Substitutions in a minibinder against a Cephalotus follicularis Zf-RVT protein

The starting design was a 68-residue minibinder that laid two helices across a mostly helical surface of its target, a Zf-RVT domain-containing protein from Cephalotus follicularis. The target sequence may represent just one domain of that protein.

Target: MVWREVLLMCNIVRPLLSWAEEVLWMSTHARGSAFHHTVRRLAFAATVYHLWMERNRRCFMNAFLPCQEIIRLVKQDVCGKLASGNSYPSCDRYHSLCVNWGVPLVEVN

Starting design: MSDSDRELLLEIAAILIEFLREKMEREAKARRAAGEDVTDEDVEALFKRMAADLKRFAMEDGEYIFQN

The two are predicted to dock like this:
């Protein structure tokens, strides 16, 4: 559930794959310095991080978060990392991606 | 598992570790600002333990990623 929504926020529409196949897909579709590749790597890492936190919550705190809250935390971290790294798009083609992740659109001067 | 898959896992692991480090430093800074005695040694010891578990989770327990 969480990963499917994250893929949609990255504008990736495809069936879910096994863990190993998802890693392979990222090795060919998330490498490089282009803005959308950066977003994909951050989104993947943030998703893994927050699912790890949820595993810990369930195992050690007898608590859990709703899927939508986990997605919110992923979005918050990806957006924050993009903003702090000054990784903002230089062209309009990334408009949908910026909207999905809550990243401010910056006009090219 | 191919060599390119291993390389990507290492790159993803580095990003994961950066997320963990940043969150722990931010939390430690906030707790110190609130008056708590949080030492650098305590933060580093906890970080090392958490980082090891996170790396293991990412590499060995990935199927849990898709059950949530």
């Amino acid at each position: 559930m969480v990963w499917r929504e994250v893929l949609l926020m990255c504008n990736i529409v495809r069936p879910l794959l096994s863990w190993a196949e998802e890693v392979l897909w990222m090795s060919t579709h998330a490498r490089g310095s282009a803005f959308h590749h950066t977003v994909r790597r951050l989104a993947f890492a943030a998703t893994v991080y927050h699912l790890w936190m949820e595993r810990n919550r369930r195992c050690f705190m007898n608590a859990f978060l709703p899927c939508q809250e986990i997605i919110r935390l992923v979005k918050q971290d990806v957006c924050g990392k993009l903003a702090s790294g000054n990784s903002y798009p230089s062209c309009d083609r990334y408009h949908s991606l910026c909207v999905n992740w809550g990243v401010p659109l910056v006009e090219v001067n | 598992m191919s060599d390119s898959d291993r390389e990507l896992l290492l790159e993803i692991a580095a990003i994961l570790i950066e997320f963990l480090r940043e969150k722990m430093e931010r939390e430690a800074k906030a707790r110190r600002a609130a008056g708590e005695d949080v030492t650098d040694e305590d933060v580093e010891a906890l970080f090392k333990r958490m980082a090891a578990d996170l790396k293991r989770f990412a590499m060995e327990d990935g199927e849990y990623i898709f059950q949530n």

The binder's first helix ran from target Val23 and Ser27, past Ala45 and Tyr49, to Asp77 and Lys81. Its second helix crossed target Trp52 and Arg55 and ended near Trp19 and Trp3. Every structure and binding outcome described here was predicted by computation, and none was measured. Each mutant was made from, and compared with, the best design up to that point, called the reference.

Mutant 1. L20Y replaced a first-helix leucine that rested against target Tyr49 and Trp52. Predicted affinity decreased sharply. The mutant could not be placed reliably on the target, so its contacts were unknown. A rigid, hydroxyl-bearing ring may have been too bulky for the space beside the two target aromatics.

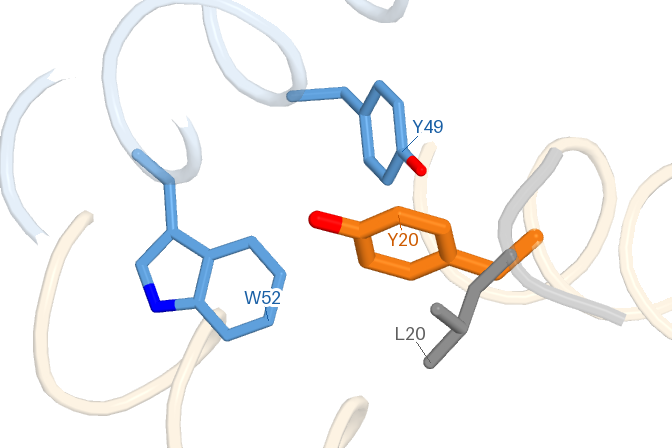
L20Y beside target Tyr49 and Trp52, with the old side chain in gray, the new one in orange and target residues in blue. Each close-up shows one of several predicted models, with close polar atoms joined by dashes; the description keeps to bonds found in a majority of the models.

Mutant 2. K23H changed a first-helix lysine that lay against target Tyr49 and formed a salt bridge with Asp77. Predicted affinity increased, and this mutant became the reference. His23 retained the Tyr49 contact without the salt bridge. A compact ring may have suited the tyrosine better than a long, flexible chain did.

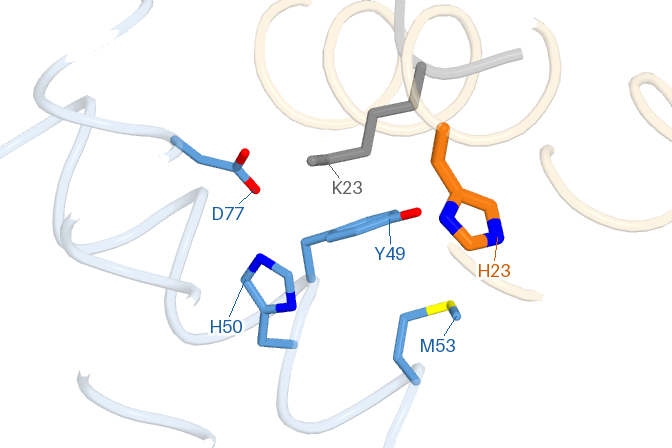
K23H with target Tyr49, His50, Met53 and Asp77.

Mutant 3. I65V shortened an isoleucine near the end of the second helix that touched target Trp19, Val48 and Leu51. Predicted affinity was essentially unchanged, and Ile65 stayed. Valine reached only Leu51, while binder His23 gained a hydrogen bond to target Asp77. The smaller hydrophobic side chain appeared to be adequate here.

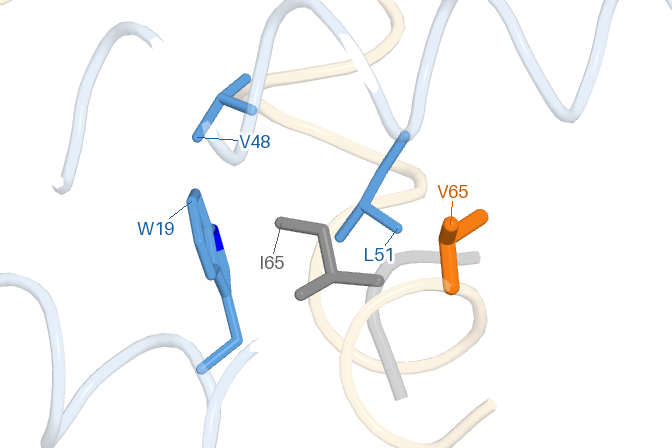
I65V with target Trp19, Val48 and Leu51.

Mutant 4. F57T removed a second-helix ring that sat among target Val48, Leu51, Trp52 and Arg55. The substitution decreased predicted affinity. Thr57 kept only the Trp52 contact, and among the shifts nearby, binder Ile65 lost target Trp19. Threonine was probably too small and polar to fill this largely hydrophobic site.

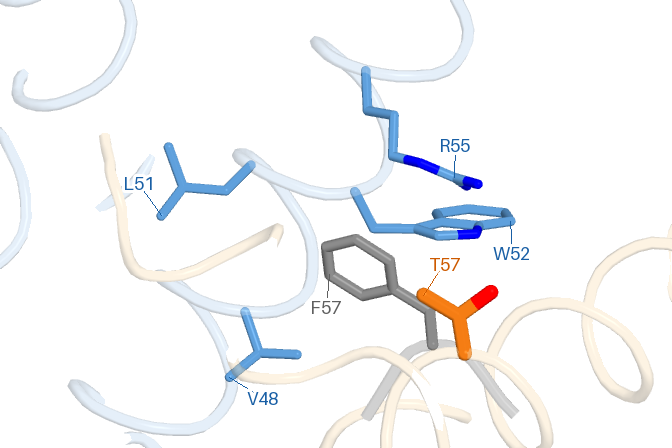
F57T with target Val48, Leu51, Trp52 and Arg55.

Mutant 5. E18S replaced a first-helix glutamate that formed a salt bridge with target Lys81. Predicted affinity held steady, so the reference was kept. Serine made a hydrogen bond to the same lysine, which may have been a sufficient replacement for the charge pair.

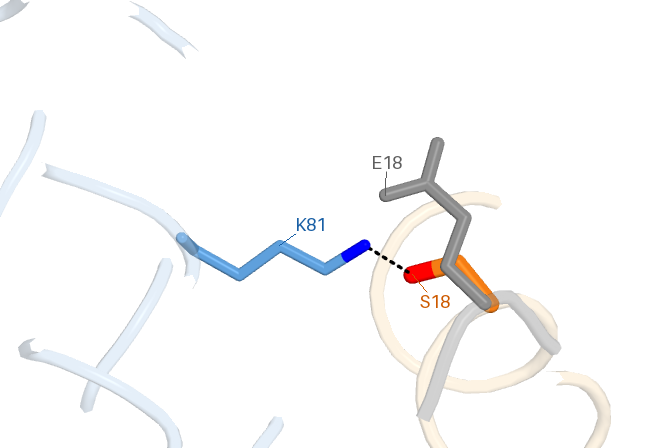
E18S with target Lys81.

Mutant 6. F57H put a different ring in place of the phenylalanine that contacted target Val48, Leu51, Trp52 and Arg55. Predicted affinity decreased. His57 lay against Trp52 and hydrogen-bonded to Arg55 but, like threonine, missed Val48 and Leu51. That shared loss suggested that covering these aliphatic residues mattered more than adding a polar interaction.

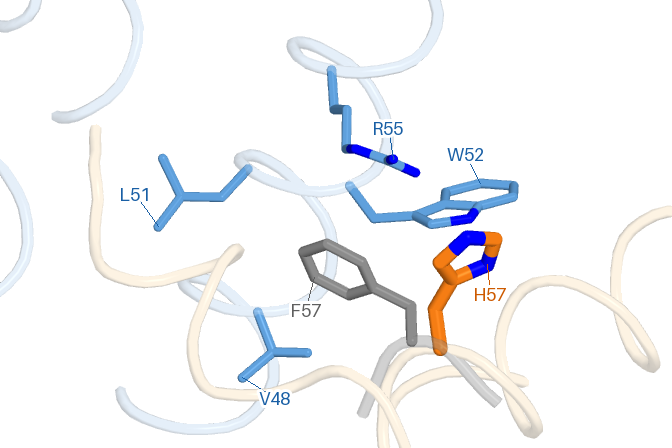
F57H with target Val48, Leu51, Trp52 and Arg55.

Mutant 7. E22T altered the other first-helix glutamate paired with target Lys81. There was no appreciable change in predicted affinity, and Glu22 stayed. Thr22 made no lasting contact with the target, and binder Phe19 lost Lys81, while binder His23 engaged target Asp77. The salt bridge either contributed little or was offset by those new contacts.

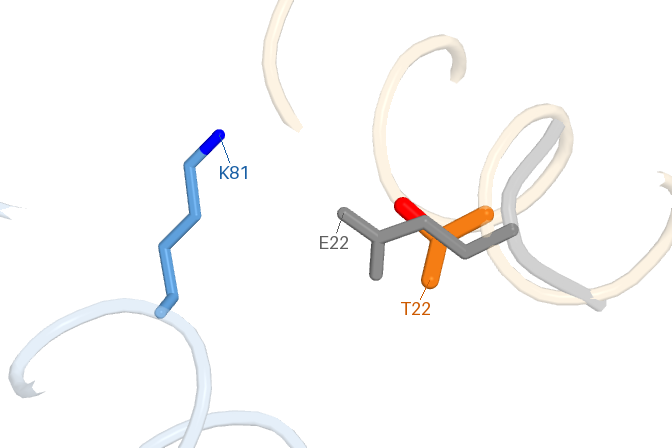
E22T with target Lys81.

Mutant 8. Y64R exchanged a second-helix tyrosine that leaned on target Arg55. Predicted affinity remained about level, and the substitution was not carried forward. Arg64 brought its positive charge close to that of Arg55. Two flexible side chains with access to water might have softened the repulsion.

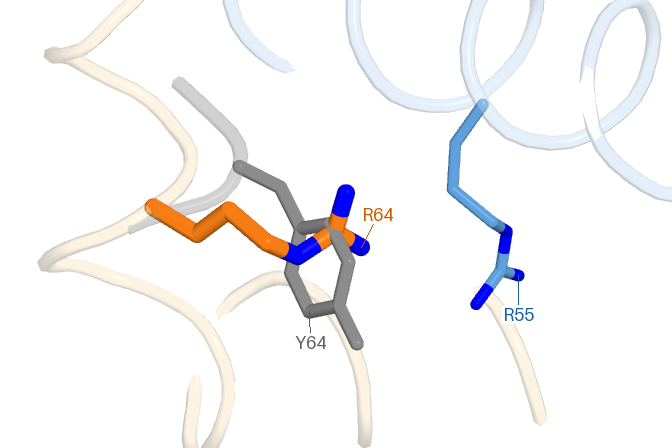
Y64R with target Arg55.

Mutant 9. F66V replaced a phenylalanine at the end of the second helix that contacted target Trp3, Trp19 and Glu22. Predicted affinity increased greatly, and the mutant, carrying K23H and F66V, became the reference. Val66 touched only Trp19, but binder Glu63 now also met Trp19, and binder Tyr64 reached target Leu51. Farther away, binder His23 gained a hydrogen bond to target Asp77. Removing the large ring may have let the end of the helix settle more favorably.

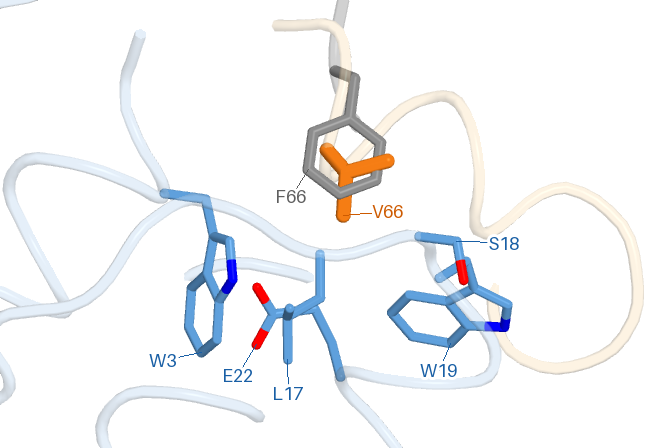
F66V with target Trp3, Leu17, Ser18, Trp19 and Glu22.

Mutant 10. I15Q changed a first-helix isoleucine lying against target Arg41, Leu42 and Ala45. Predicted affinity scarcely moved, and Ile15 was retained. Glutamine kept Leu42 and Ala45, so its methylene groups probably supplied enough nonpolar surface.

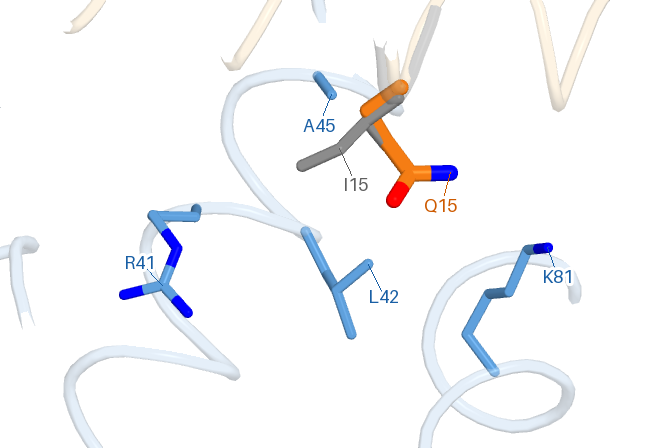
I15Q with target Arg41, Leu42, Ala45 and Lys81.

Mutant 11. F19L replaced a first-helix ring spanning target Ala45, Ala46, Tyr49, Asp77 and Lys81. The mutant roughly matched the reference in predicted affinity and was not adopted. Leucine preserved all these contacts except Ala45, although binder Asn68 lost its backbone hydrogen bond to target Val2. Hydrophobic bulk seemed to matter more here than aromaticity.

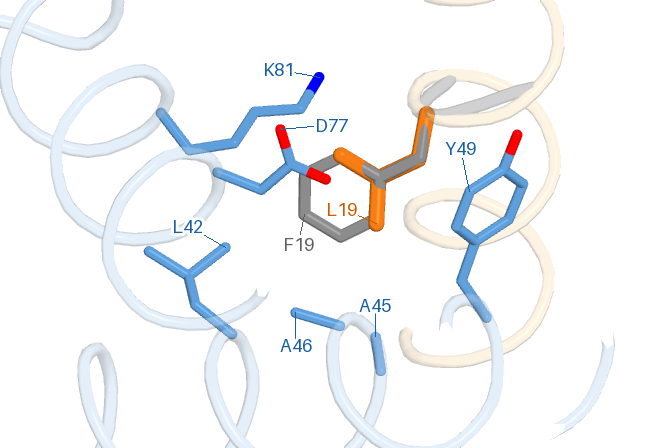
F19L with target Leu42, Ala45, Ala46, Tyr49, Asp77 and Lys81.

Mutant 12. E63T altered a second-helix glutamate that lay against target Trp19 and hydrogen-bonded to its backbone. A large decrease in predicted affinity followed. Threonine only grazed Trp19, and binder Ile65 lost contact with target Trp3. Glutamate's reach and its ability to accept a hydrogen bond probably helped hold this end of the helix in place.

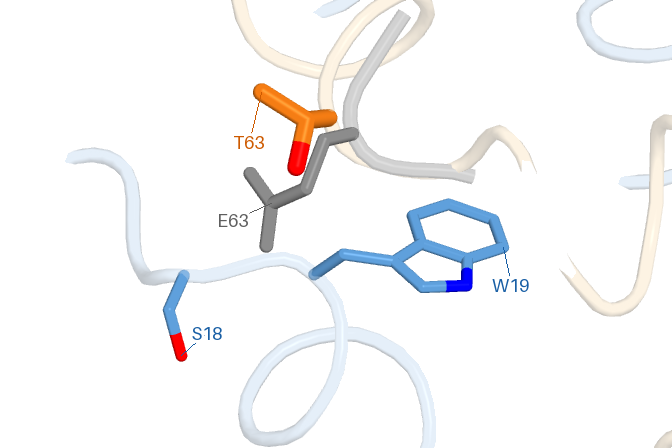
E63T with target Ser18 and Trp19.

Mutant 13. L20V shortened the leucine that touched target Tyr49 and Trp52. Predicted affinity decreased. Valine kept Tyr49 but fell short of Trp52, and contacts rearranged at the start of the helix, where binder Asp5 replaced binder Glu7 in a salt bridge to target Arg31. Together with L20Y, this suggested that position 20 needed to reach both aromatics without the bulk of a ring.

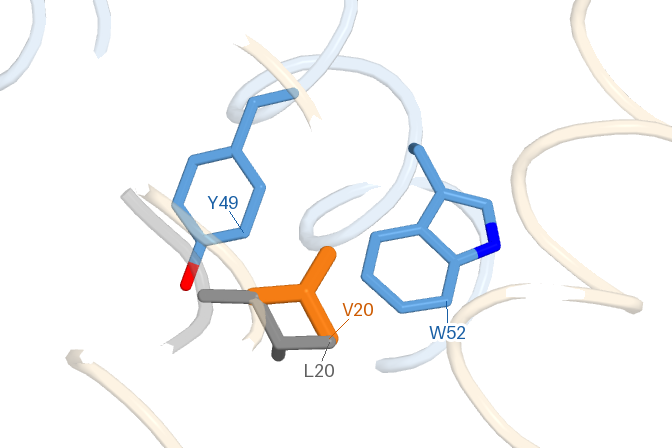
L20V with target Tyr49 and Trp52.

Mutant 14. Y64L replaced the tyrosine that, in the current reference, contacted both target Leu51 and Arg55. The result was a decrease in predicted affinity. Leu64 found no stable partner on the target, though binder Val66 picked up target Ser18. Leucine may have lacked the reach of tyrosine or arginine. The comparison with arginine was imperfect, because Y64R was tried before F66V brought position 64 against Leu51.

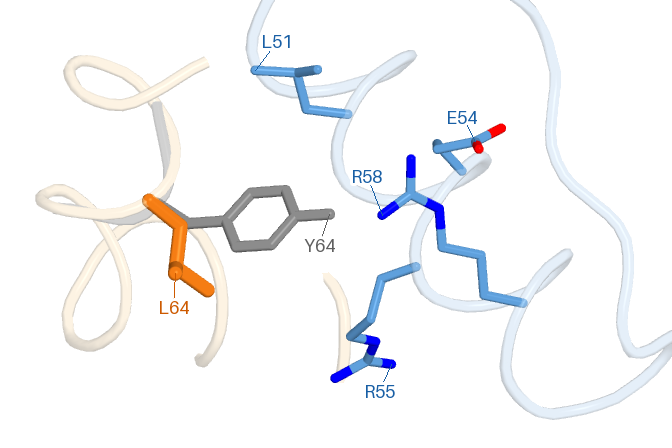
Y64L with target Leu51, Glu54, Arg55 and Arg58.

Mutant 15. G62Y added a side chain at a second-helix glycine that only brushed target Trp19. Predicted affinity decreased steeply. Tyr62 did lie against Trp19, but binder Ile65 lost target Trp3, as it had with E63T. The added ring may have made its own contact at the cost of displacing the end of the helix.

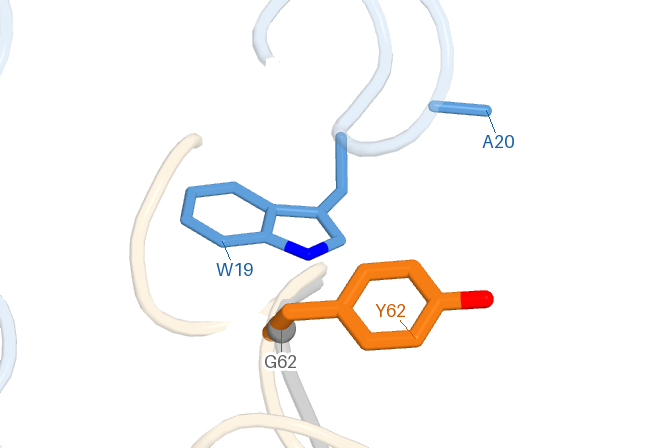
G62Y with target Trp19 and Ala20.

Mutant 16. L16A trimmed a leucine in the middle of the first helix that contacted target Ala45, Val48 and Tyr49. Predicted affinity increased, and L16A joined K23H and F66V in the reference. Alanine made only glancing contact with Ala45 and Tyr49. Binder Ser4 gained hydrogen bonds to target Arg31 and binder Leu9 reached target Trp19, whereas binder Ile15 lost target Arg41 and Leu42 and binder His23 lost Tyr49. The smaller residue may have let the helix reseat, although the local contacts alone did not explain the gain.

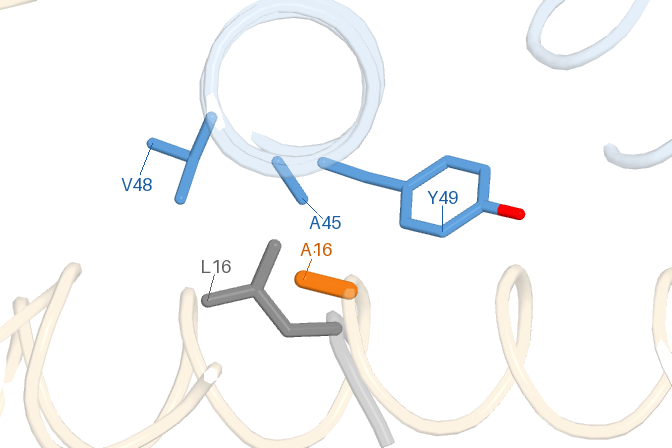
L16A with target Ala45, Val48 and Tyr49.

Mutant 17. L9F enlarged a first-helix leucine that sat among target Trp19, Val23 and Phe44. This greatly decreased predicted affinity. Phe9 kept Trp19 and Val23 but lost Phe44, and binder Leu8 lost target Arg31, even as binder His23 recovered target Tyr49 and Asp77. The ring probably could not fit the recess that leucine had occupied.

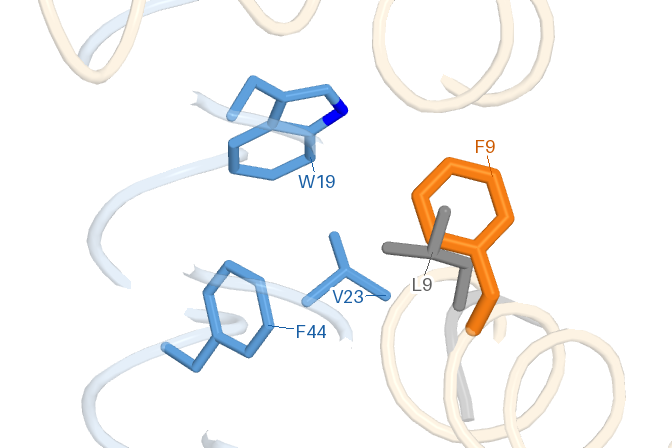
L9F with target Trp19, Val23 and Phe44.

Mutant 18. I12V shortened a first-helix isoleucine touching target Arg41, Phe44 and Ala45. Predicted affinity was about the same, and Ile12 stayed. Valine held Phe44 and Ala45, while binder Ile15 regained target Leu42 and binder His23 regained target Tyr49 and Asp77. A smaller branched side chain apparently preserved the hydrophobic contact that mattered.

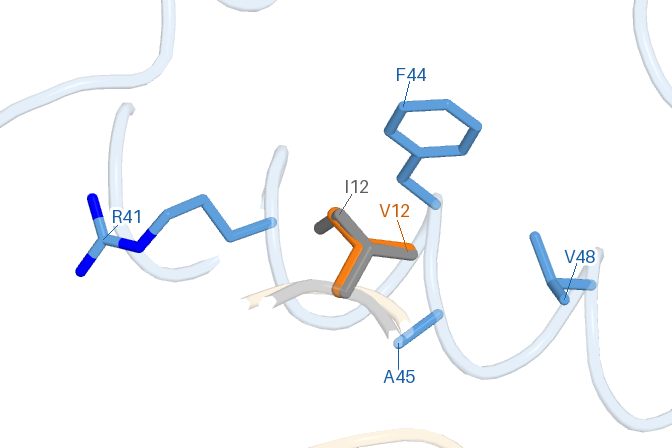
I12V with target Arg41, Phe44, Ala45 and Val48.

Mutant 19. L20M put an unbranched side chain in place of the leucine beside target Tyr49 and Trp52. Predicted affinity showed no clear change, and the reference stood. Methionine touched both aromatics, and binder His23 again engaged target Tyr49 and Asp77. Being longer than valine and more pliable than tyrosine, methionine probably filled the space much as leucine did.

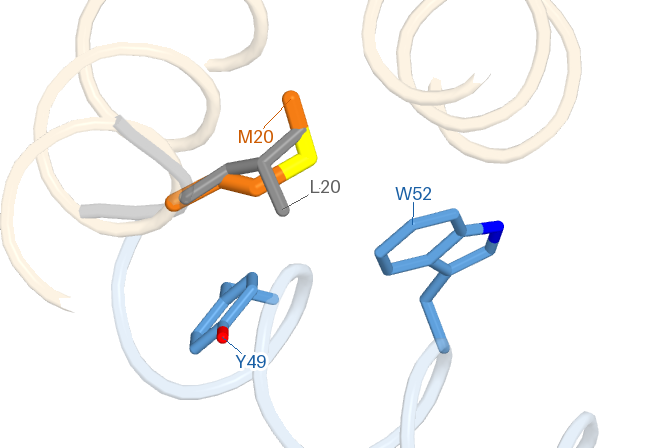
L20M with target Tyr49 and Trp52.

The best design overall was mutant 16, which carried L16A, K23H and F66V. Its predicted affinity was far higher than that of the starting design, and its interface was modelled with confidence.

Final design: MSDSDRELLLEIAAIAIEFLREHMEREAKARRAAGEDVTDEDVEALFKRMAADLKRFAMEDGEYIVQN

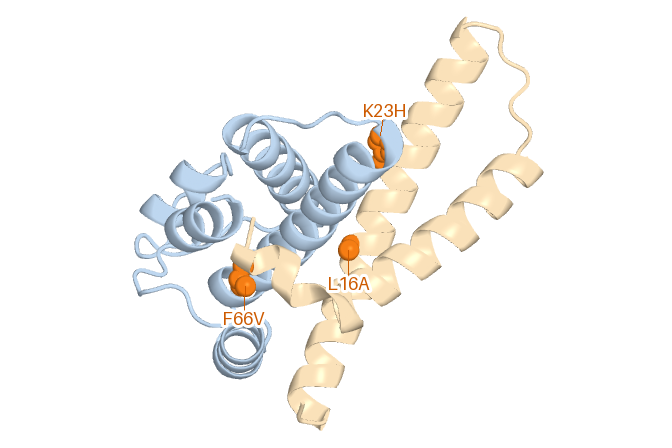
The final complex, with the target in pale blue, the binder in pale orange and the side chains changed by L16A, K23H and F66V as orange spheres.

The predictions favored a binder with closely fitted hydrophobic side chains around the target's aromatic residues. On the first helix, that meant leucine at position 9 against target Trp19, Val23 and Phe44, and leucine or methionine at position 20 spanning target Tyr49 and Trp52. On the second, it meant Phe57 covering target Val48, Leu51 and Trp52, Glu63 reaching target Trp19, and, once Val66 was present, Tyr64 against target Leu51 and Arg55. Compact residues were preferred elsewhere in the binder: alanine at 16, histidine at 23 and, most strongly, valine at 66, even though each gave up direct contacts.

Binder positions 12, 19 and 65 tolerated somewhat smaller hydrophobic residues, position 15 accepted glutamine, and either salt bridge to target Lys81 could be given up singly. The predictions argued against large rings at binder positions 9, 20, 62 and 66, against shorter side chains at 20, 63 and 64, and against smaller, polar replacements for Phe57.